# Designing a binder for a DUF3859 domain-containing protein from Jannaschia

Near the start of this target's first helix, an arginine stands at the edge of a greasy stretch of leucines and alanines. A binder here has to satisfy a strong positive charge at one end and offer oily side chains to the rest. The target is a DUF3859 domain-containing protein from Jannaschia, and the binder is a small helical protein of 76 residues.

Target sequence: MRHRLILATLLACAASLPAQAKVRLVEAGIVCPNDRESAGYRDAPDTEAGRIDLIAEQIEFDLYDRTVPAMEHLSFGFRVQLKADQPETEVTIVVEHPPFGERQVALEQWTQTLVGGESSLNLFTFDYPYEMVPGRWTFSIEIAGQRQVEVPFVVGDRFANANVDQTCLGNLSS

Starting binder sequence: MSDEEYYMLLEQSLAALMRGDNEAILSLFLQYQSREEIRKDLMAAYAEVMEQFKNDPEKQAKVRAFYNSMMDLINQ

This is the structural model for those sequences.
């Protein structure tokens, strides 16, 4: 009886809360340029390149800053986790950025299927000069068109973040 | 269960609800009840609360979302 009363209280209180997101943000930031090889590719027709790299989930962020310099082979993005109580769910990763390339693409997206509790690392890597466009970049993740997480970044010039230089170039001399 | 234990469970589970941590809610209740006992109590509480909000479909949807989340965890 008393446990049932607590559960009834929780249910009633839930009626007054905003809808709870099904995905949580684990971390967001920058990965220094390096020579790591891609784990392969997957077709992604809604991107300018037409494909995305398969990224090892074990890659660690070198910085948690959201000011990104226009530096070749630098990566940035977020790690998200589908909450453990969710069924297997198709999610959509969305990257919004200033228009670039011949098609003037400003929104790129791809899908992924996650099981409850699974994490997903999602990075954009500056592989081509046309991608290094200063401005507001936004990573988000959606389920059935509903935004779950949104992380804004600002891409600036090559020297926009001295912490990146100190961390990424200082490590090269070690 | 003592009054102290009752208010502690209520306070801790409400805090977990506010942060969206439904796994923590289940873990707290598992200290006192089996999964089957929690399931039965949750189903009965759900029926009562849904009747309470029978004329408020927006609140019913939020209650249903929390109920479904908890049941999925319980049934793992």
């Amino acid at each position: 009886m008393r446990h049932r009363l607590i559960l009834a209280t929780l249910l009633a209180c839930a009626a007054s809360l905003p809808a709870q997101a099904k995905v949580r943000l684990v971390e967001a930031g920058i990965v220094c340029p390096n020579d790591r090889e891609s784990a392969g590719y997957r077709d992604a027709p809604d991107t300018e390149a037409g494909r995305i790299d398969l990224i090892a989930e074990q890659i660690e962020f070198d910085l948690y800053d959201r000011t990104v310099p226009a530096m070749e082979h630098l990566s940035f993005g977020f790690r998200v986790q589908l909450k453990a109580d969710q069924p297997e769910t198709e999610v959509t990763i969305v990257v919004e950025h200033p228009p670039f390339g011949e098609r003037q693409v400003a929104l790129e997206q791809w899908t992924q299927t996650l099981v409850g509790g699974e994490s997903s690392l999602n990075l954009f890597t500056f592989d081509y000069p046309y991608e290094m466009v200063p401005g507001r970049w936004t990573f988000s993740i959606e389920i059935a068109g509903q935004r779950q997480v949104e992380v804004p970044f600002v891409v600036g010039d090559r020297f926009a973040n001295a912490n990146v230089d100190q961390t990424c170039l200082g490590n090269l001399s070690s | 269960m003592s009054d102290e234990e009752y208010y502690m469970l209520l306070e801790q589970s409400l805090a977990a609800l506010m942060r969206g941590d439904n796994e923590a809610i289940l873990s707290l209740f598992l200290q006192y009840q089996s999964r089957e006992e929690i399931r039965k109590d949750l189903m009965a509480a759900y029926a009562e609360v849904m009747e309470q909000f029978k004329n408020d479909p927006e609140k019913q949807a939020k209650v249903r979302a929390f109920y479904n989340s908890m049941m999925d965890l319980i049934n793992q």

That arginine is the target's R4, and the starting binder meets it with D41, a residue of opposite charge. Close by, the binder's D3 pairs with the target's R2. Further along, the binder's L14, L17, F29, V63 and F66 cover a patch that includes the target's L10, L11, C13 and A15. A second surface, made of strands, runs alongside, with R24, L25 and V26 on one strand and E150 and P152 on another.

Every structure and every outcome below comes from computation, not from an experiment, so read each one as a forecast.

## Trial 1: S69→E

The S69→E variant's affinity for the target is estimated to be close to that of the working design, which here is the starting binder. Position 69 lies on the binder's last helix. S69 hydrogen-bonds to the target's D85; E69 forms a salt bridge with the target's K83 instead. The binder's N22 and L73 also lose their contacts with D85, which may offset the new charge pairing. The working design stays as it was.

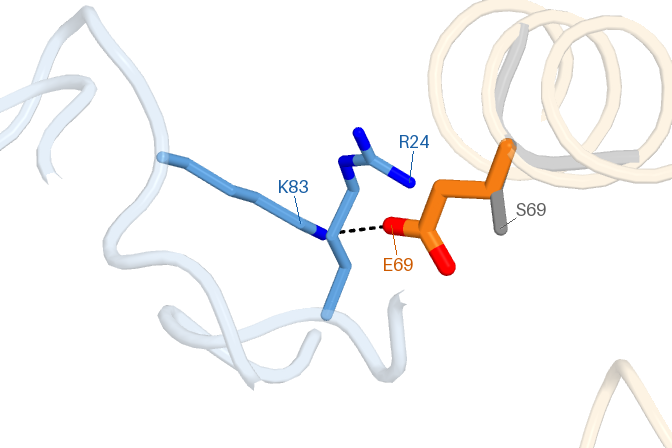
Close-up of S69→E, with the old side chain in gray, the new one in orange, and the target's R24 and K83 in blue. In every panel, a dashed line is a polar contact in that particular model; a bond that most other predictions lack is treated as absent in the text.

## Trial 2: E23→Q, Y32→F and S69→E

Scoring of this triple substitution against the target places it above the working design, so all three changes are carried forward. On the binder's second helix, E23 makes only slight contact with the target, while Q23 hydrogen-bonds to the backbone of V26. F32 still rests on the target's H3, as Y32 did, and E69 again pairs with K83. The binder's R19 also gains contacts with the target's E150 and P152. Since S69→E alone came out level, the predicted gain probably depends on the other two changes or on the combination, but nothing here separates them.

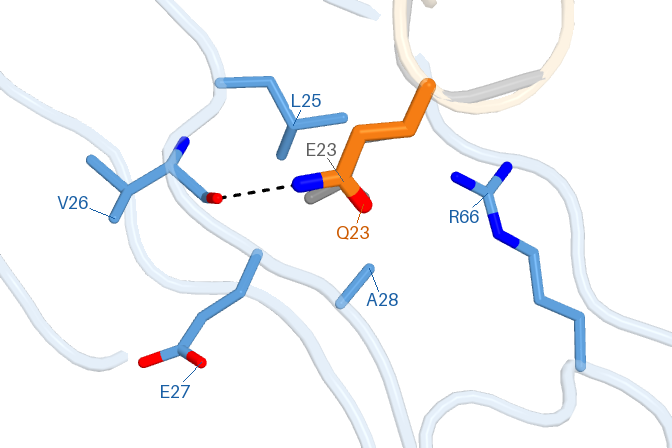
Close-up of E23→Q beside the target's L25, V26, E27, A28 and R66.

## Trial 3: D72→E

With D72→E, binding to the target is predicted to be enhanced, and by a large margin. The substitution joins the working design. D72, on the last helix, has no lasting contact with the target. E72 carries the same charge on a side chain one carbon longer, and it forms a salt bridge with the target's R24. The extra length is the likely reason. The binder's F29 also picks up contact with H3.

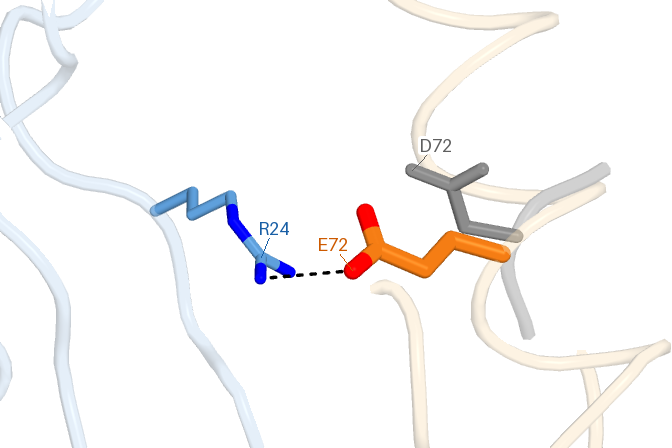
Close-up of D72→E beside the target's R24.

## Trial 4: A65→K

The binder with A65→K is predicted to underperform the working design badly, and it is set aside. A65 sits on the last helix, only just within reach of the target's Q20, and K65 does no better. Meanwhile the salt bridge between the binder's E72 and the target's R24 disappears, as do F29's contact with H3 and K62's with Q20. A long, charged side chain that finds no partner is a plausible cause.

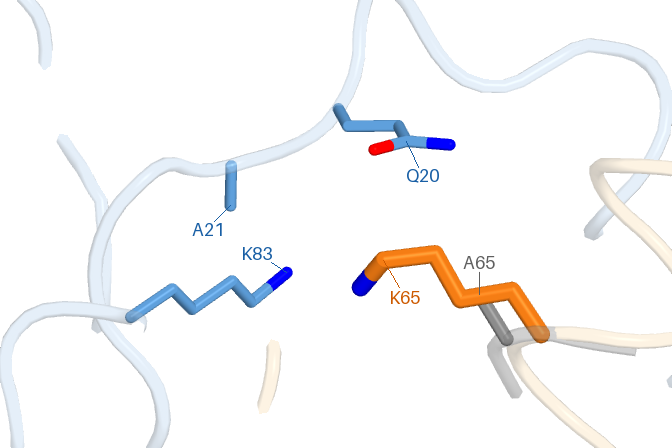
Close-up of A65→K near the target's Q20, A21 and K83.

## Trial 5: L9→W, Y46→W and K59→F

This triple variant's affinity for the target is estimated to be far lower than that of the working design, which stays unchanged. In the working design, L9 rests on the target's I6, Y46 on L11 and K59 on A15. The model cannot place the variant reliably against the target, so there are no new contacts to interpret. All three changes add bulk, which may be hard to fit, but the trial cannot say which one matters.

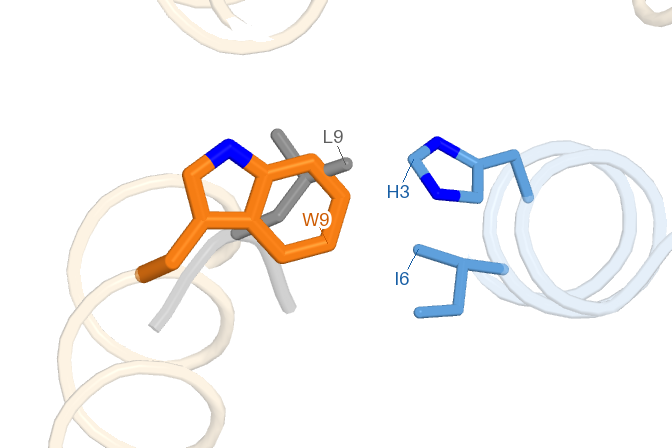
Close-up of L9→W near the target's H3 and I6.

## Trial 6: D41→H, K59→A and E72→L

Scoring of this trio against the target places it far below the working design, and none of it is kept. H41 still lies against the target's R4 but no longer forms D41's salt bridge. A59 scarcely reaches A15, where K59 had packed. L72 stays near R24 without pairing with it. Two charge pairings vanish together, a reasonable explanation for the predicted loss, though the three changes cannot be told apart.

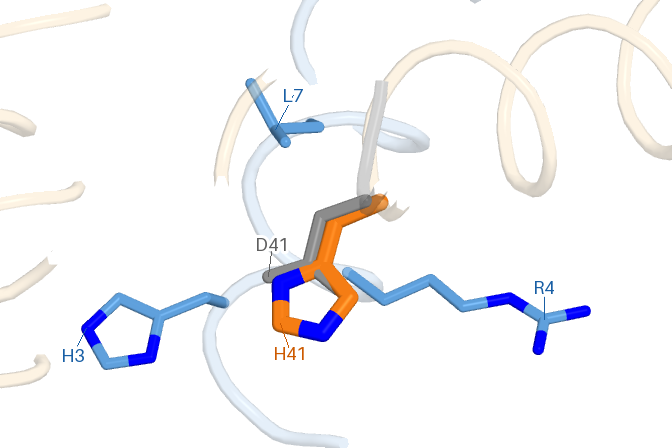
Close-up of D41→H near the target's H3, R4 and L7.

## Trial 7: F66→A

With F66→A, binding to the target is predicted to be diminished, and the working design stands. F66 is on the last helix, where its ring covers the target's L10, L11 and A14. A66 leaves only faint contact with L11 and A14. Because this is a single substitution, the inference is fairly direct: the small side chain gives up oily surface that the ring had buried. Some neighbors shift too, with the binder's Y46 leaving L11 and its V49 and F53 moving onto A12.

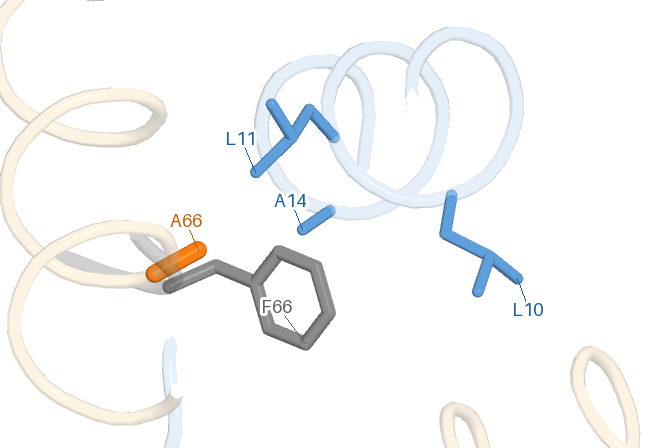
Close-up of F66→A beside the target's L10, L11 and A14.

## Trial 8: D41→R

The binder with D41→R is predicted to match the working design, which therefore stays as it is. This result is less obvious, because D41 forms a salt bridge with the target's R4 and R41 brings a matching positive charge. R41 nevertheless still packs against R4 and gains a hydrogen bond to H3, which may make up for the lost pairing. The binder's F32 loses its contact with H3.

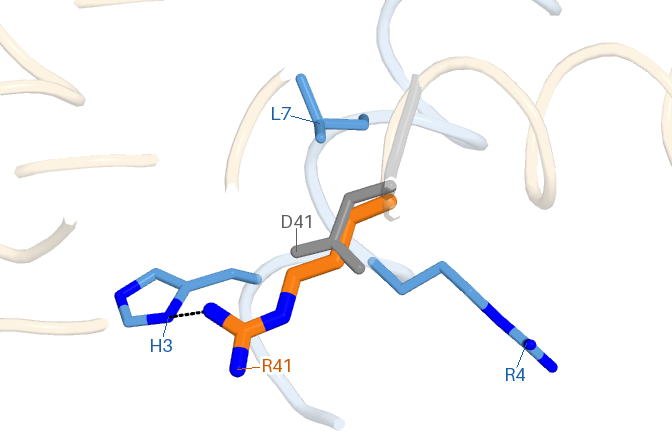
Close-up of D41→R near the target's H3, R4 and L7.

## Trial 9: D41→S, F66→R and E72→L

This triple variant's affinity for the target is estimated to be far lower than that of the working design, and it is dropped. S41 touches R4 without a salt bridge, and L72 no longer pairs with R24. R66 keeps contact with L11 and A14 and adds a hydrogen bond to Q20, but it leaves L10. Swapping an oily ring for a charged chain in a greasy patch probably hurts, although the loss is shared among three changes.

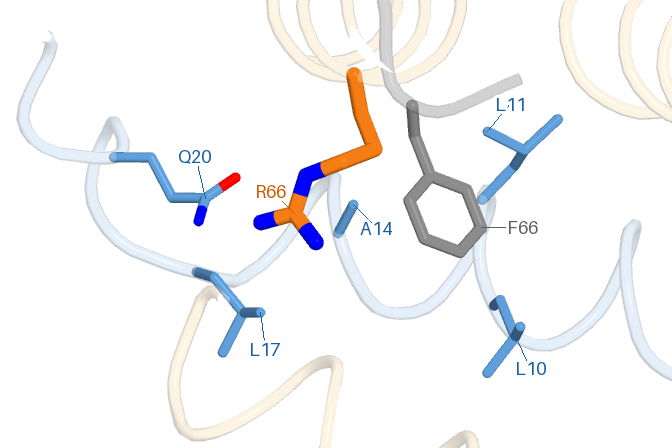
Close-up of F66→R near the target's L10, L11, A14, L17 and Q20.

## Trial 10: L10→S, Q23→F and K62→F

Scoring of this trio against the target places it below the working design, so it goes no further. S10 still touches the target's I6, but with a smaller, more polar side chain than L10's. F23 packs on L25, V26 and E27, yet gives up Q23's hydrogen bond to the backbone of A28. F62 stays on A15 and Q20 but loses K62's hydrogen bond to the backbone of the target's L17. The new ring contacts apparently don't repay those losses.

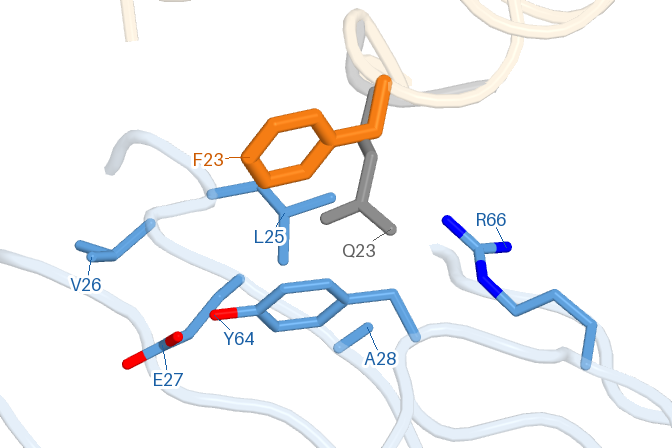
Close-up of Q23→F beside the target's L25, V26, E27, A28, Y64 and R66.

## Trial 11: G20→V, N22→F and A45→W

With these three substitutions, binding to the target is predicted to be greatly diminished, and the working design is unchanged. G20 and N22 make only light contact with the target's strands, while A45, on the third helix, fits against L7 and A8. No reliable placement of the variant emerges, so contacts cannot explain the result. Each change adds size, and crowding is a fair guess, but no single one can be blamed.

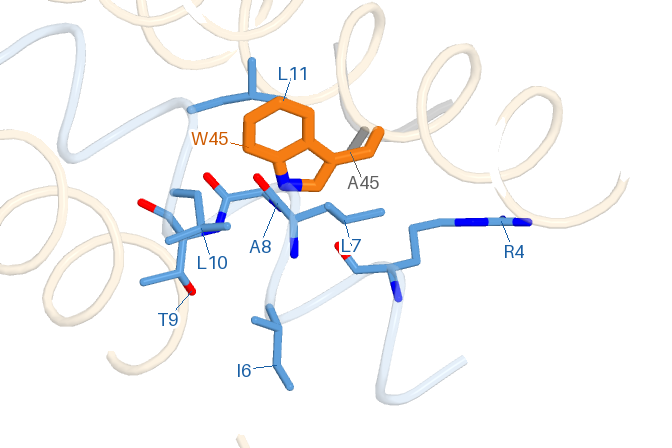
Close-up of A45→W near the target's R4, I6, L7, A8, T9, L10 and L11.

## Trial 12: R19→Q, Q23→E and K59→E

The binder with this trio is predicted to fall far short of the working design, and it is not adopted. R19, at the end of the first helix, shares a backbone-to-backbone hydrogen bond with the target's E150 and packs on E150 and P152. Q19 has none of this. E23 loses the hydrogen bond that Q23 made, while E59 still rests on A15. The salt bridge between the binder's D21 and the target's R66 goes too. Losing the R19 contacts looks costly, but this trial alone cannot prove it.

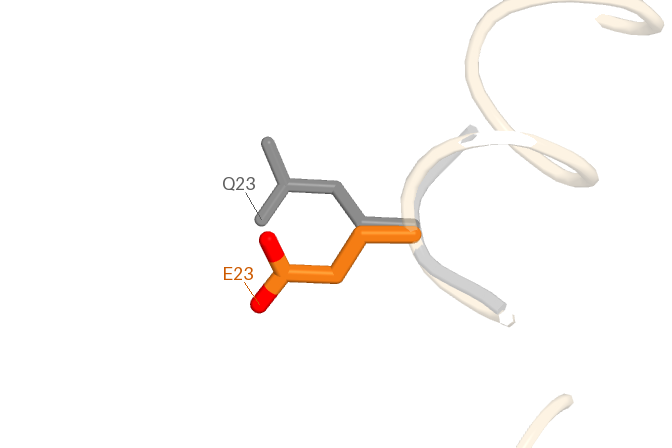
Close-up of Q23→E, with no target residue near enough to be drawn.

## Trial 13: R19→V

The R19→V variant's affinity for the target is estimated to be far lower than that of the working design, which remains in place. Here the position is tested alone. V19 only grazes E150, and both the backbone pairing and the contact with P152 are gone. The binder's Q23 also loses its hydrogen bond to the backbone of A28. Valine is shorter and uncharged, so it probably cannot replace arginine beside the acidic E150.

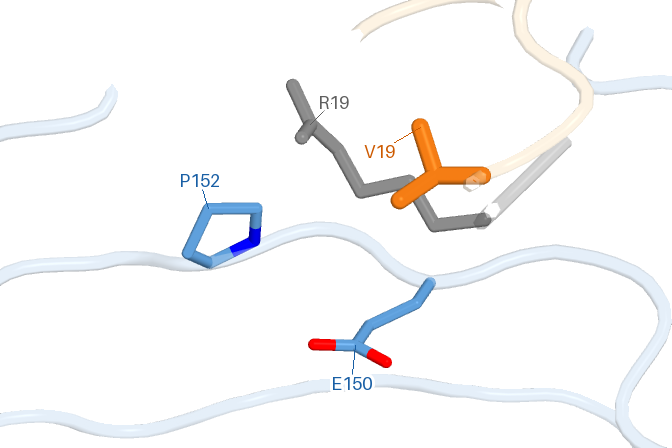
Close-up of R19→V beside the target's E150 and P152.

## Trial 14: K59→E

Scoring of K59→E against the target places it below the working design, so K59 stays. Both the old and new side chains pack on the target's A15. The only other recorded difference is the loss of a hydrogen bond from the backbone of the binder's M1 to the target's R2, far from this position. The contacts do not really explain the predicted drop.

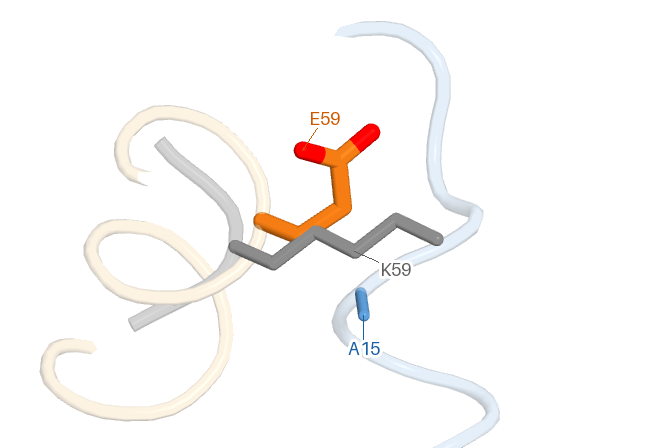
Close-up of K59→E beside the target's A15.

## Trial 15: L42→K, F66→Y and E72→F

With these three substitutions, binding to the target is predicted to be preserved, and with no gain the working design is kept. K42 holds on to the target's L7 but leaves L11. Y66 stays on L11 and A14 but leaves L10. F72 has no lasting contact, so the salt bridge to R24 is lost. From the contacts one might expect a decline, and they don't explain its absence. Y66 does remain aromatic, which may help.

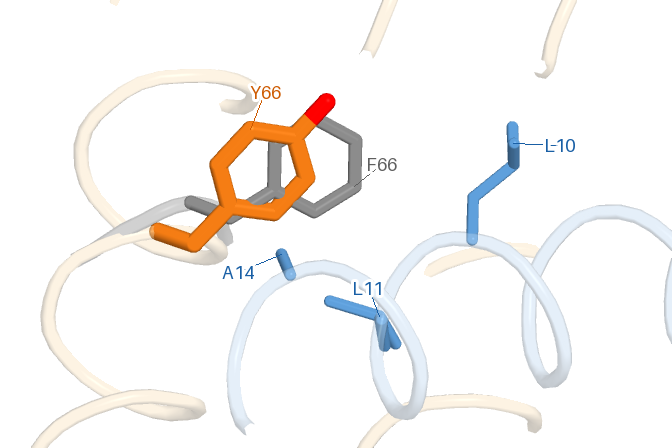
Close-up of F66→Y beside the target's L10, L11 and A14.

## Trial 16: D21→E

The binder with D21→E is predicted to underperform the working design by a wide margin, so D21 remains. D21 lies in the loop after the first helix and forms a salt bridge with the target's R66. E21 has the same charge but no lasting contact, and R19 loses its hold on E150 and P152 as well. The longer side chain apparently doesn't suit this tight spot, even though the same exchange helped at position 72.

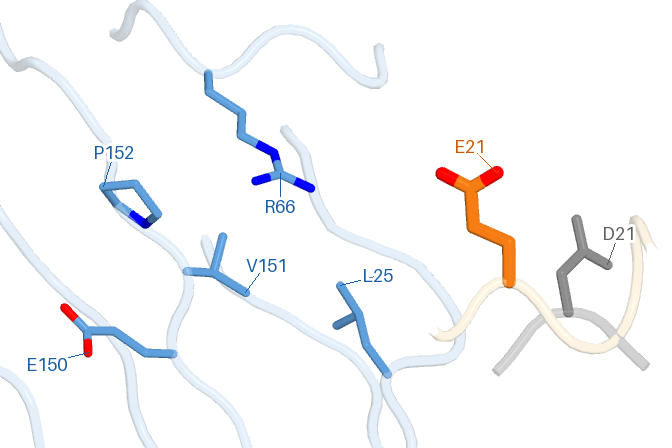
Close-up of D21→E near the target's L25, R66, E150, V151 and P152.

## Trial 17: L73→F

The L73→F variant's affinity for the target is estimated to be higher than that of the working design, and the substitution is carried forward. L73, near the end of the last helix, only brushes the target's V26. F73 packs on both L25 and V26. A larger oily side chain covering more of an oily strand is the likely reason. The binder's F29 gives up its contact with L10.

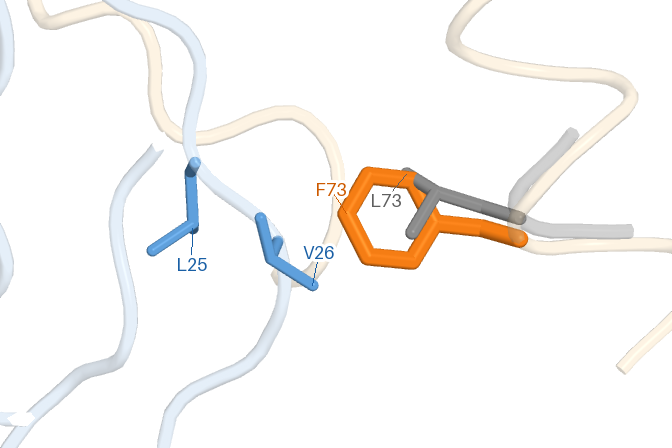
Close-up of L73→F beside the target's L25 and V26.

## The best design

The best design is the last working design. It carries E23→Q, Y32→F, S69→E, D72→E and L73→F, and its predicted affinity is far above that of the starting binder.

Final binder sequence: MSDEEYYMLLEQSLAALMRGDNQAILSLFLQFQSREEIRKDLMAAYAEVMEQFKNDPEKQAKVRAFYNEMMEFINQ

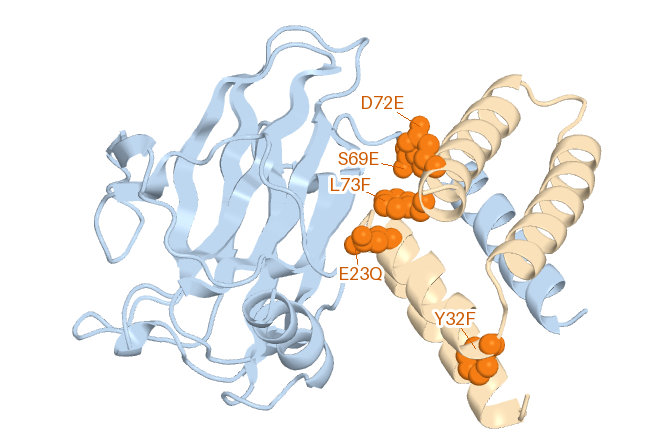
The whole final complex, with the target in pale blue, the binder in pale orange, and the side chains that differ from the start shown as orange spheres.

## What this target wants from a binder

The predictions favor an oily center with well-placed charges around it. Against the target's L10, L11 and A14, position 66 wants a ring: alanine is predicted to be worse, arginine appears in a poor combination, and tyrosine appears in one that holds level. At position 73, phenylalanine is favored over leucine against L25 and V26.

The strand side depends on exact fit. Position 19 wants arginine beside E150 and P152, and valine alone is predicted to cost a great deal. Position 21 wants aspartate, not the longer glutamate, to meet R66. Position 23 seems to suit glutamine, though its alternatives were only ever tested alongside other changes.

Acids pay off where they reach a basic partner. At position 72, glutamate is strongly favored over aspartate because it meets R24. Leucine there belongs to two poor combinations, but phenylalanine belongs to one that holds level, so the salt bridge may not be indispensable. Glutamate at position 69 pairs with K83 but brings no predicted gain alone. Position 41 accepts either aspartate or arginine near R4.

Some changes are best avoided. Lysine at position 65 is predicted to be very harmful, so a small residue is safer there. Position 59 favors lysine over glutamate, for reasons the contacts leave open. Bulky substitutions made several at a time, as at positions 9, 46 and 59 or 20, 22 and 45, are predicted to fare badly, though which of them does the damage remains unknown.